Interviewer: The target is a phage protein: MPEQKIVFIQQAPVIRDENGFFQHPDMPDFDEGDGEKCKAWVAEQALEVGMVELEYASDKAVADRYFEAGDPDCSYWEPDRPDGEGWFCLAIHDTDDGPVCWWARRVVTP

The starting nanobody, numbered sequentially along its chain, is: EVQLVESGGGLVQTGDSLRLSCAASGSTSPFFQMAWFRQAPGKQRELVARVTLGGTTDYADFAKVRFTISRDTAKQTVYLQMSSLRPEDTAVYYCAVYDFRRKYWGQGTQVTVSS

Computed backbone of the complex, before any changes:
Amino acid sequence: MPEQKIVFIQQAPVIRDENGFFQHPDMPDFDEGDGEKCKAWVAEQALEVGMVELEYASDKAVADRYFEAGDPDCSYWEPDRPDGEGWFCLAIHDTDDGPVCWWARRVVTP
Amino acid sequence: EVQLVESGGGLVQTGDSLRLSCAASGSTSPFFQMAWFRQAPGKQRELVARVTLGGTTDYADFAKVRFTISRDTAKQTVYLQMSSLRPEDTAVYYCAVYDFRRKYWGQGTQVTVSS
Repeated sequence: MPEQKIVFIQQAPVIRDENGFFQHPDMPDFDEGDGEKCKAWVAEQALEVGMVELEYASDKAVADRYFEAGDPDCSYWEPDRPDGEGWFCLAIHDTDDGPVCWWARRVVTP
Repeated sequence: EVQLVESGGGLVQTGDSLRLSCAASGSTSPFFQMAWFRQAPGKQRELVARVTLGGTTDYADFAKVRFTISRDTAKQTVYLQMSSLRPEDTAVYYCAVYDFRRKYWGQGTQVTVSS
């Protein structure tokens, strides 16, 4: 049988739409009930995931602006990157509590 | 169905230490991220610290030196070790856990630091 090569997701240009949302083109579409599938995919990809929220942005003026405006535009938000090297953006998407940014990096296995 | 049980709050003196604990249940696999937040009277809730499943920690500036977040993944528990407490640390401290598309909050535990 031919050897299967796992295709690992890589950093892509973060091209945000008019509201500042982004989805990495190689991230699978996960539905509301797909939490376990998402966790399995993250593990298969050897990724560590970190999440940051606009509501708790280190620049408080960004959060104040977003919630005072009352519209979905978060294009001015520069999501805080988690500590350490190698983080790339997987998604910036809306939630009931405001925008969230998913960061990922490759876990190096010894 | 995800349930969070917080403990460890109380009334302490300036300079004291406290360790907060938050045990999570109701998930079949580890949460992507766990965090502590706090809300002082009349203020907006703010991030204290967060920790990923891989062990990466991030701290608010006020917490970087004096507070340590950690997790015990087998127990689904997150901790906040607070030292050199000051009156401005007085707040309700909330734990949060992150699963896919959902964040769950604890009920909060009061920390009061007297002069």

Designer: The structures and binding effects here are computed, and however believable, none has been measured.

Interviewer: What does Arg50→Gly/Asp99→Ile do to the nanobody?

Designer: It is predicted to impair binding severely. In CDR2, Arg50 rests against target Val52, and glycine loses that contact. In CDR3, Asp99 forms a salt bridge with target Lys39, whereas uncharged isoleucine just lies against target Gly35. Either loss could matter.

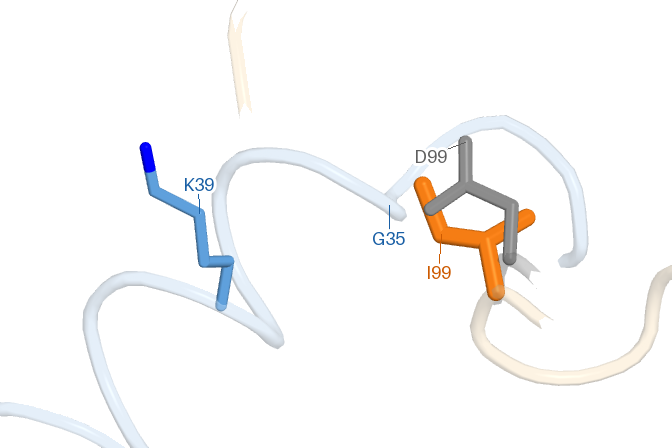
Asp99→Ile near target Gly35 and Lys39, with the old side chain gray, the new one orange and target residues blue. Throughout, dashed lines are the polar contacts of just the one model drawn; only those that persist from model to model count as bonds in the text.

Interviewer: And Ser29→Gln, in CDR1?

Designer: That is predicted to improve binding, making it the incumbent. Serine hydrogen-bonds to target Glu36 and Lys39. The longer glutamine lies along target Lys39 and Ala40, with a backbone hydrogen bond to Glu36. Binder Ser27 and Thr28 also gain bonds to that glutamate, so the benefit may belong to the whole loop.

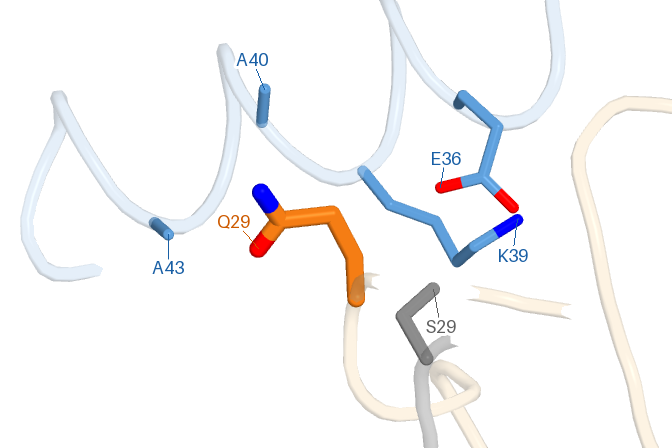
Ser29→Gln with target Glu36, Lys39 and Ala40.

Interviewer: How about Leu53→Pro?

Designer: The model predicts impaired binding. Both side chains only graze the target near its Glu48, but binder Arg50 loses a salt bridge to target Glu53. Proline's rigid backbone may disturb CDR2.

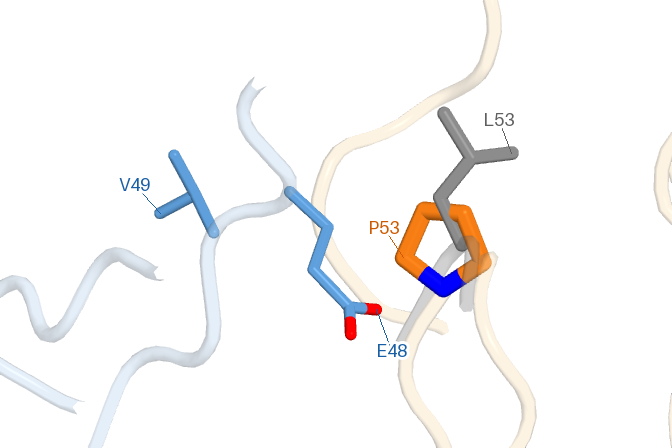
Leu53→Pro beside target Glu48 and Val49.

Interviewer: What happens with Asp99→Glu?

Designer: It is predicted to impair binding. The salt bridge to target Lys39 survives, but the longer side chain brings its negative charge near target Glu36, which may repel it in this pose.

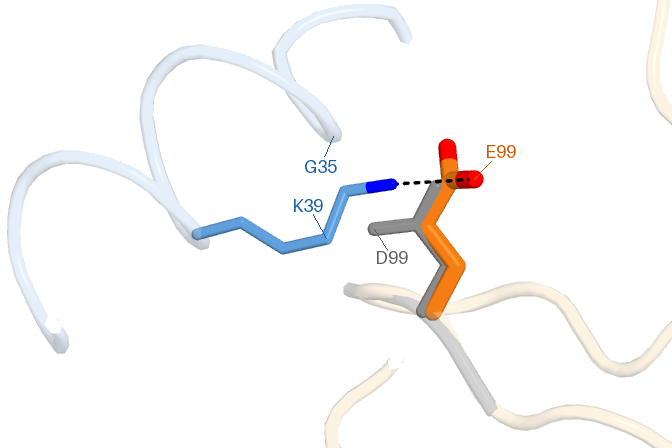
Asp99→Glu with target Gly35 and Lys39.

Interviewer: And Gly54→His/Arg101→Gly?

Designer: Binding is predicted to improve, and the incumbent takes both mutations. In CDR2, histidine trades glycine's backbone hydrogen bond to target Glu48 for side-chain contact with target Glu48 and Val107. In CDR3, removing the arginine gives up contact with target His93. Binder Thr52 and Thr56 also gain contacts with that same glutamate. Neither mutation can be credited separately.

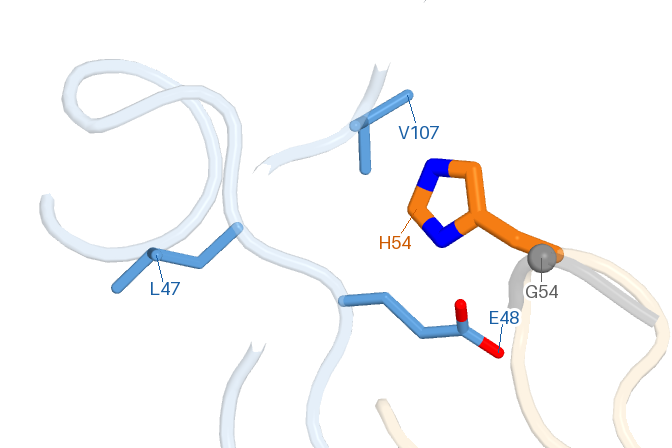
Gly54→His with target Leu47, Glu48 and Val107.

Interviewer: What about Arg50→Leu/His54→Tyr?

Designer: Predicted binding is essentially unchanged, so the incumbent stays. Tyrosine covers target Glu48 and Val107 as histidine does, suggesting that either ring fits. Leucine loses arginine's contacts with target Val52 and Glu53, so that salt bridge seems dispensable here.

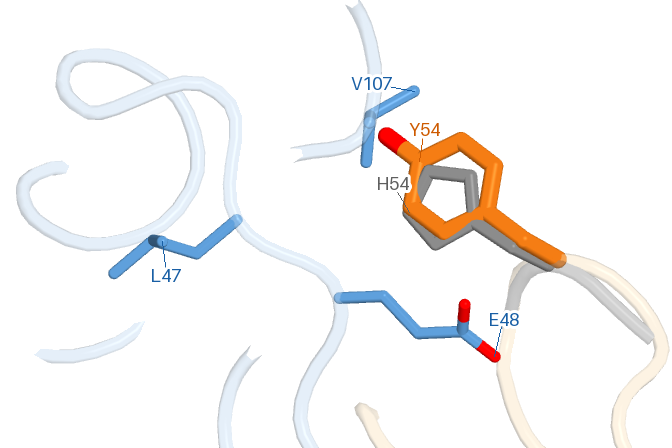
His54→Tyr with target Leu47, Glu48 and Val107.

Interviewer: How does Asp99→Glu fare on this incumbent?

Designer: It is predicted to leave binding about the same, and is not kept. Either acid pairs with target Lys39, and this time no close approach to target Glu36 appears. The cost of the extra length apparently depends on the surrounding design.

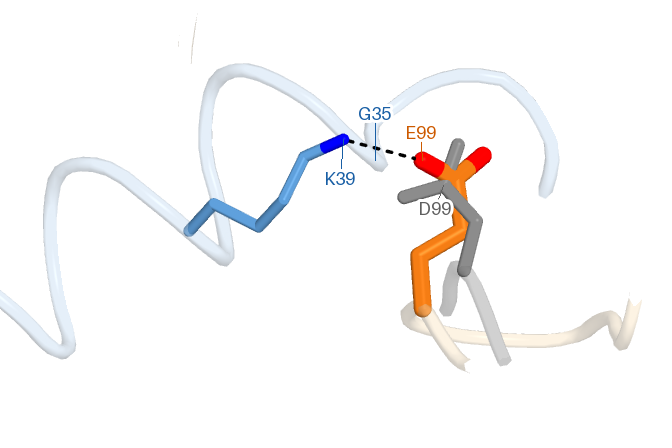
Asp99→Glu near target Gly35 and Lys39.

Interviewer: Next, Phe32→Tyr/Thr52→Arg?

Designer: The pair is predicted to impair binding. Phe32, in CDR1, sits in a largely hydrophobic patch formed by target Cys38, Lys39, Val42, Val49, Met51 and Trp102. Tyrosine adds a hydrogen bond to that lysine's backbone but loses the cysteine. In CDR2, arginine reaches target Pro82 and Trp87 but forfeits threonine's hydrogen bond to target Glu48. The added bulk may fit poorly at either site.

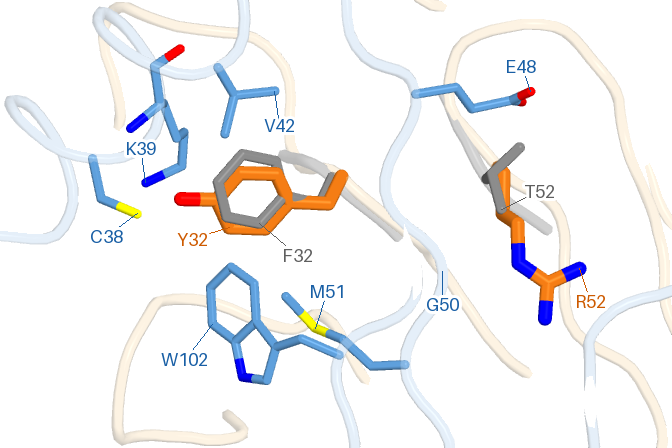
Phe32→Tyr/Thr52→Arg with target Lys39, Val42, Glu48, Met51 and Trp102.

Interviewer: And Phe32→Glu/Phe100→Asn?

Designer: Impaired binding is the prediction. Glutamate retains only target Lys39 and Met51 from that patch. Phe100, in CDR3, contacts target Phe30, Asp31, Cys38 and Trp102, while asparagine meets only target Gly35. These polar replacements probably leave the greasy surface poorly covered.

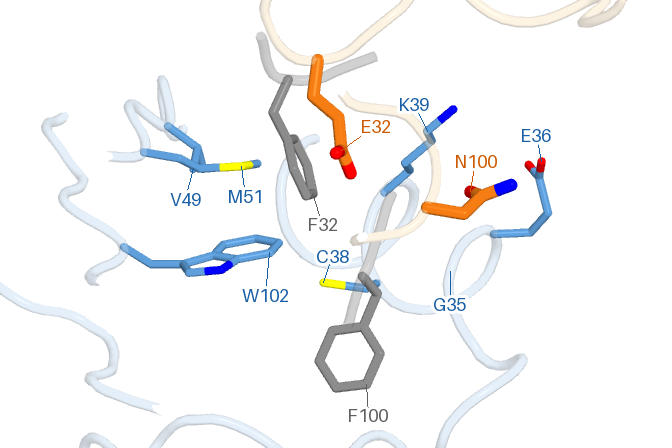
Phe32→Glu/Phe100→Asn with target Gly35, Cys38, Lys39, Met51 and Trp102.

Interviewer: What does Asp99→Ala do?

Designer: It is predicted to impair binding drastically. Alanine cannot form aspartate's salt bridge with target Lys39, and the model finds no reliable way to dock the variant. As a lone mutation, it points to the value of an acid here.

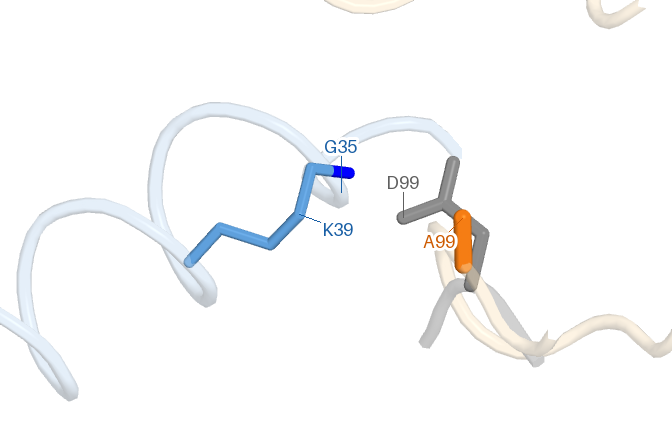
Asp99→Ala, overlaid on the incumbent's pose, with target Gly35 and Lys39.

Interviewer: How about Arg50→His/Phe100→Trp?

Designer: Together they are predicted to impair binding greatly. Histidine loses arginine's contacts with target Val52 and Glu53. Tryptophan leaves target Phe30 and Asp31 for target Lys39, Val42 and Val49, where binder Phe32 already sits. Crowding is a possible cause.

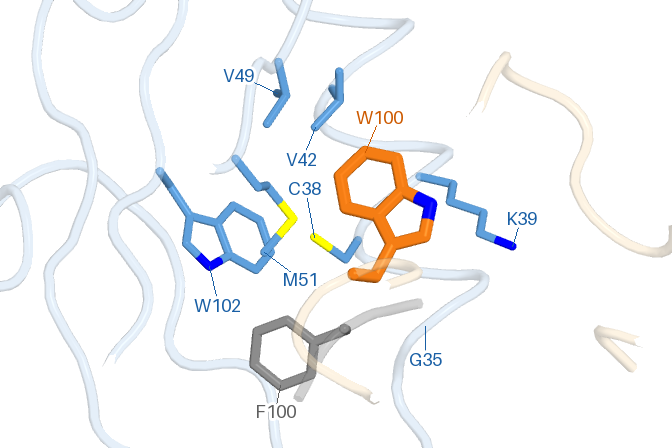
Phe100→Trp with target Cys38, Lys39, Val42, Val49 and Trp102.

Interviewer: And Tyr98→Trp/Phe100→Gln, both in CDR3?

Designer: Predicted binding is heavily impaired. Tryptophan keeps tyrosine's contacts with target Met51 and Val100 and adds target Glu53, but glutamine abandons the hydrophobic patch for target Gly35. The nanobody shifts, and its Ser27 and Thr28 lose bonds to target Glu36. Lost hydrophobic contact may contribute, as may the larger ring.

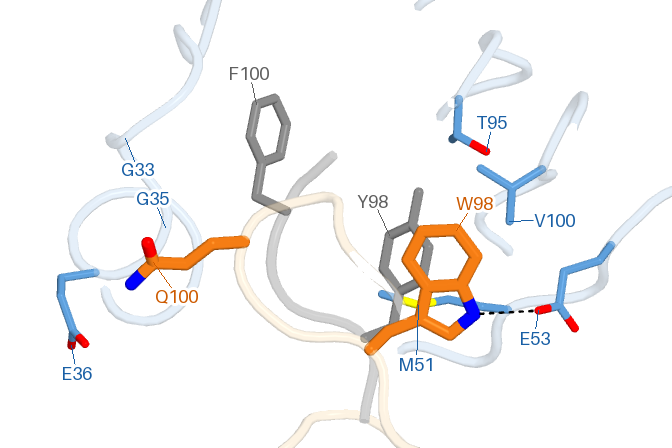
Tyr98→Trp/Phe100→Gln with target Gly35, Met51, Glu53 and Val100.

Interviewer: What of Gly101→His/Arg102→Asn, further along that loop?

Designer: Little change in binding is predicted, and the incumbent stands. Where glycine has no stable contact, histidine bonds to the backbone of target Phe30 and touches target Asp31 and Glu32. Asparagine replaces arginine's salt bridge to that glutamate with a bond to its backbone. Binder Asp99 also loses its salt bridge, so the new contacts may be compensating.

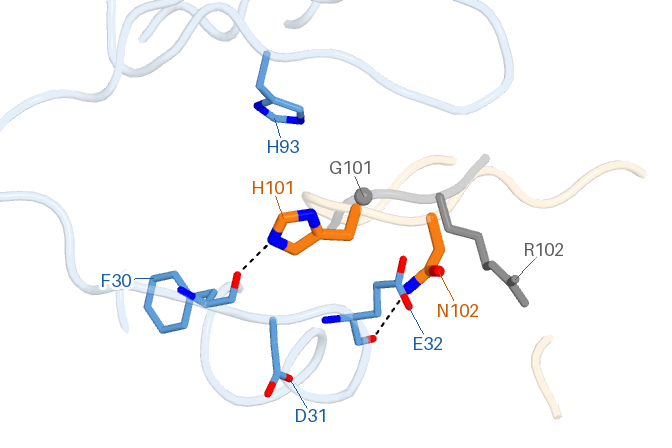
Gly101→His/Arg102→Asn with target Phe30, Asp31 and Glu32.

Interviewer: And the reversion Gln29→Ser?

Designer: It is predicted to make no real difference to binding, so glutamine stays. In this incumbent, glutamine simply leans on target Lys39. Serine does too, and adds hydrogen bonds to that lysine and target Glu36. The contacts don't explain why glutamine's earlier advantage has gone.

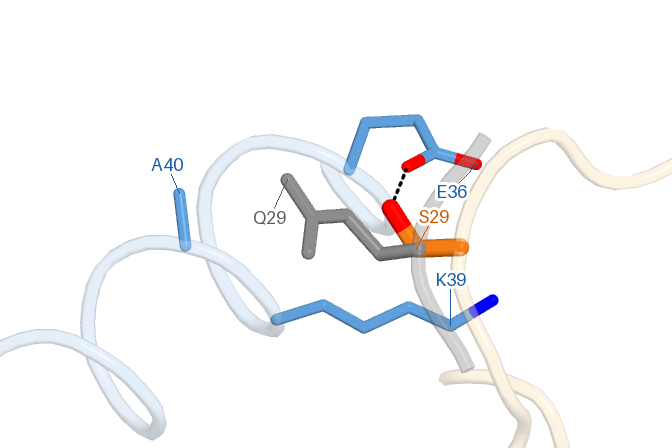
Gln29→Ser with target Glu36, Lys39 and Ala40.

Interviewer: What happens with Phe32→Leu/Phe100→Ile?

Designer: This variant is predicted to improve binding and becomes the incumbent. Leucine keeps all of phenylalanine's contacts except target Cys38. Isoleucine holds target Phe30, Cys38 and Trp102, exchanging target Asp31 for Glu32. Binder Arg45 and Tyr98 gain hydrogen bonds to target Tyr56 and Glu53, respectively. Two smaller hydrophobic side chains may share the patch more comfortably, though their contributions can't be separated.

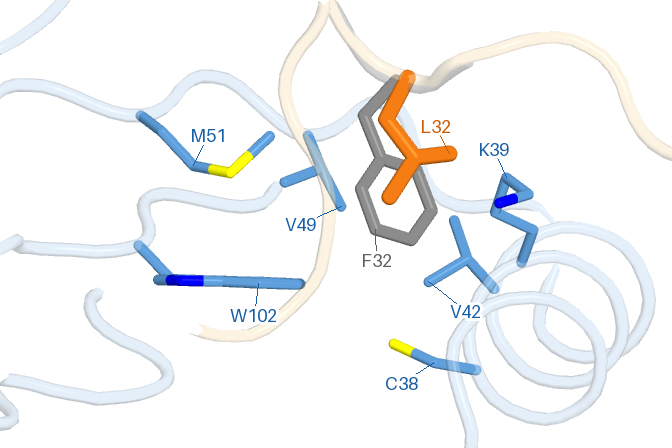
Phe32→Leu with target Cys38, Lys39, Val42, Val49, Met51 and Trp102.

Interviewer: And Leu32→Ile/Ile100→Lys?

Designer: It is predicted to impair binding sharply. The outgoing residues both rest on the patch around target Trp102, and the variant has no trustworthy pose from which to read new contacts. Lysine would put a charge on a hydrophobic surface, and isoleucine's branching near the backbone might fit less well than leucine's shape.

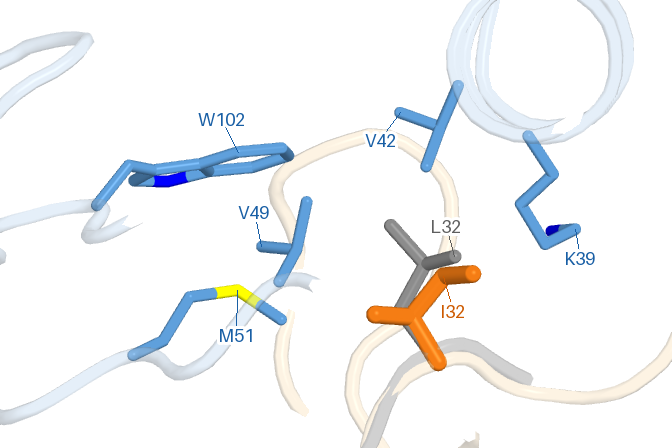
Leu32→Ile, overlaid on the incumbent's pose, with target Lys39, Val42, Val49, Met51 and Trp102.

Interviewer: Which design comes out best?

Designer: The one carrying Ser29→Gln/Phe32→Leu/Gly54→His/Phe100→Ile/Arg101→Gly. It is predicted to improve binding greatly over the start, with a confidently modelled interface: EVQLVESGGGLVQTGDSLRLSCAASGSTQPFLQMAWFRQAPGKQRELVARVTLHGTTDYADFAKVRFTISRDTAKQTVYLQMSSLRPEDTAVYYCAVYDIGRKYWGQGTQVTVSS

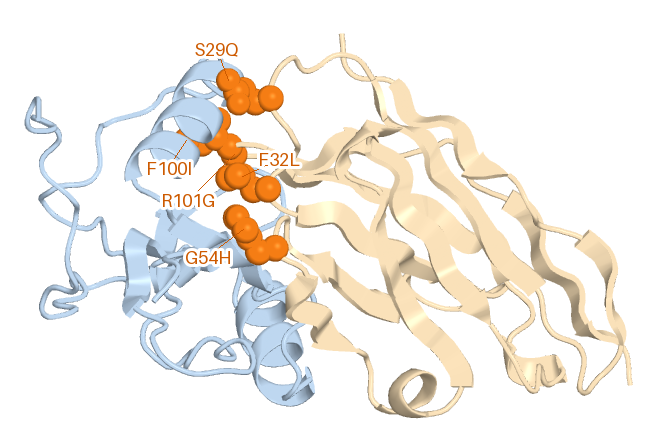
The final complex, with the target pale blue, the binder pale orange and side chains that differ from the start as orange spheres.

Interviewer: So what does this target want from a binder?

Designer: The predictions favor medium-sized hydrophobic side chains at binder positions 32 and 100, covering the patch around target Trp102, with leucine and isoleucine the best pair tried. They also favor an acid at binder 99 facing target Lys39, most dependably aspartate.

Around that core, the best model has binder residues 27 to 29 hydrogen-bonding to target Glu36, binder Thr52 and Thr56 bonding to target Glu48, and a ring at binder 54 against target Val107. Binder Arg50, Tyr98 and Lys103 engage target Glu53, although the arginine appears replaceable.

The predictions argue against proline at binder 53 and small or greasy replacements for the acid at 99. They also discourage polar, charged or bulkier residues at 32 and 100, though that evidence comes entirely from paired mutations.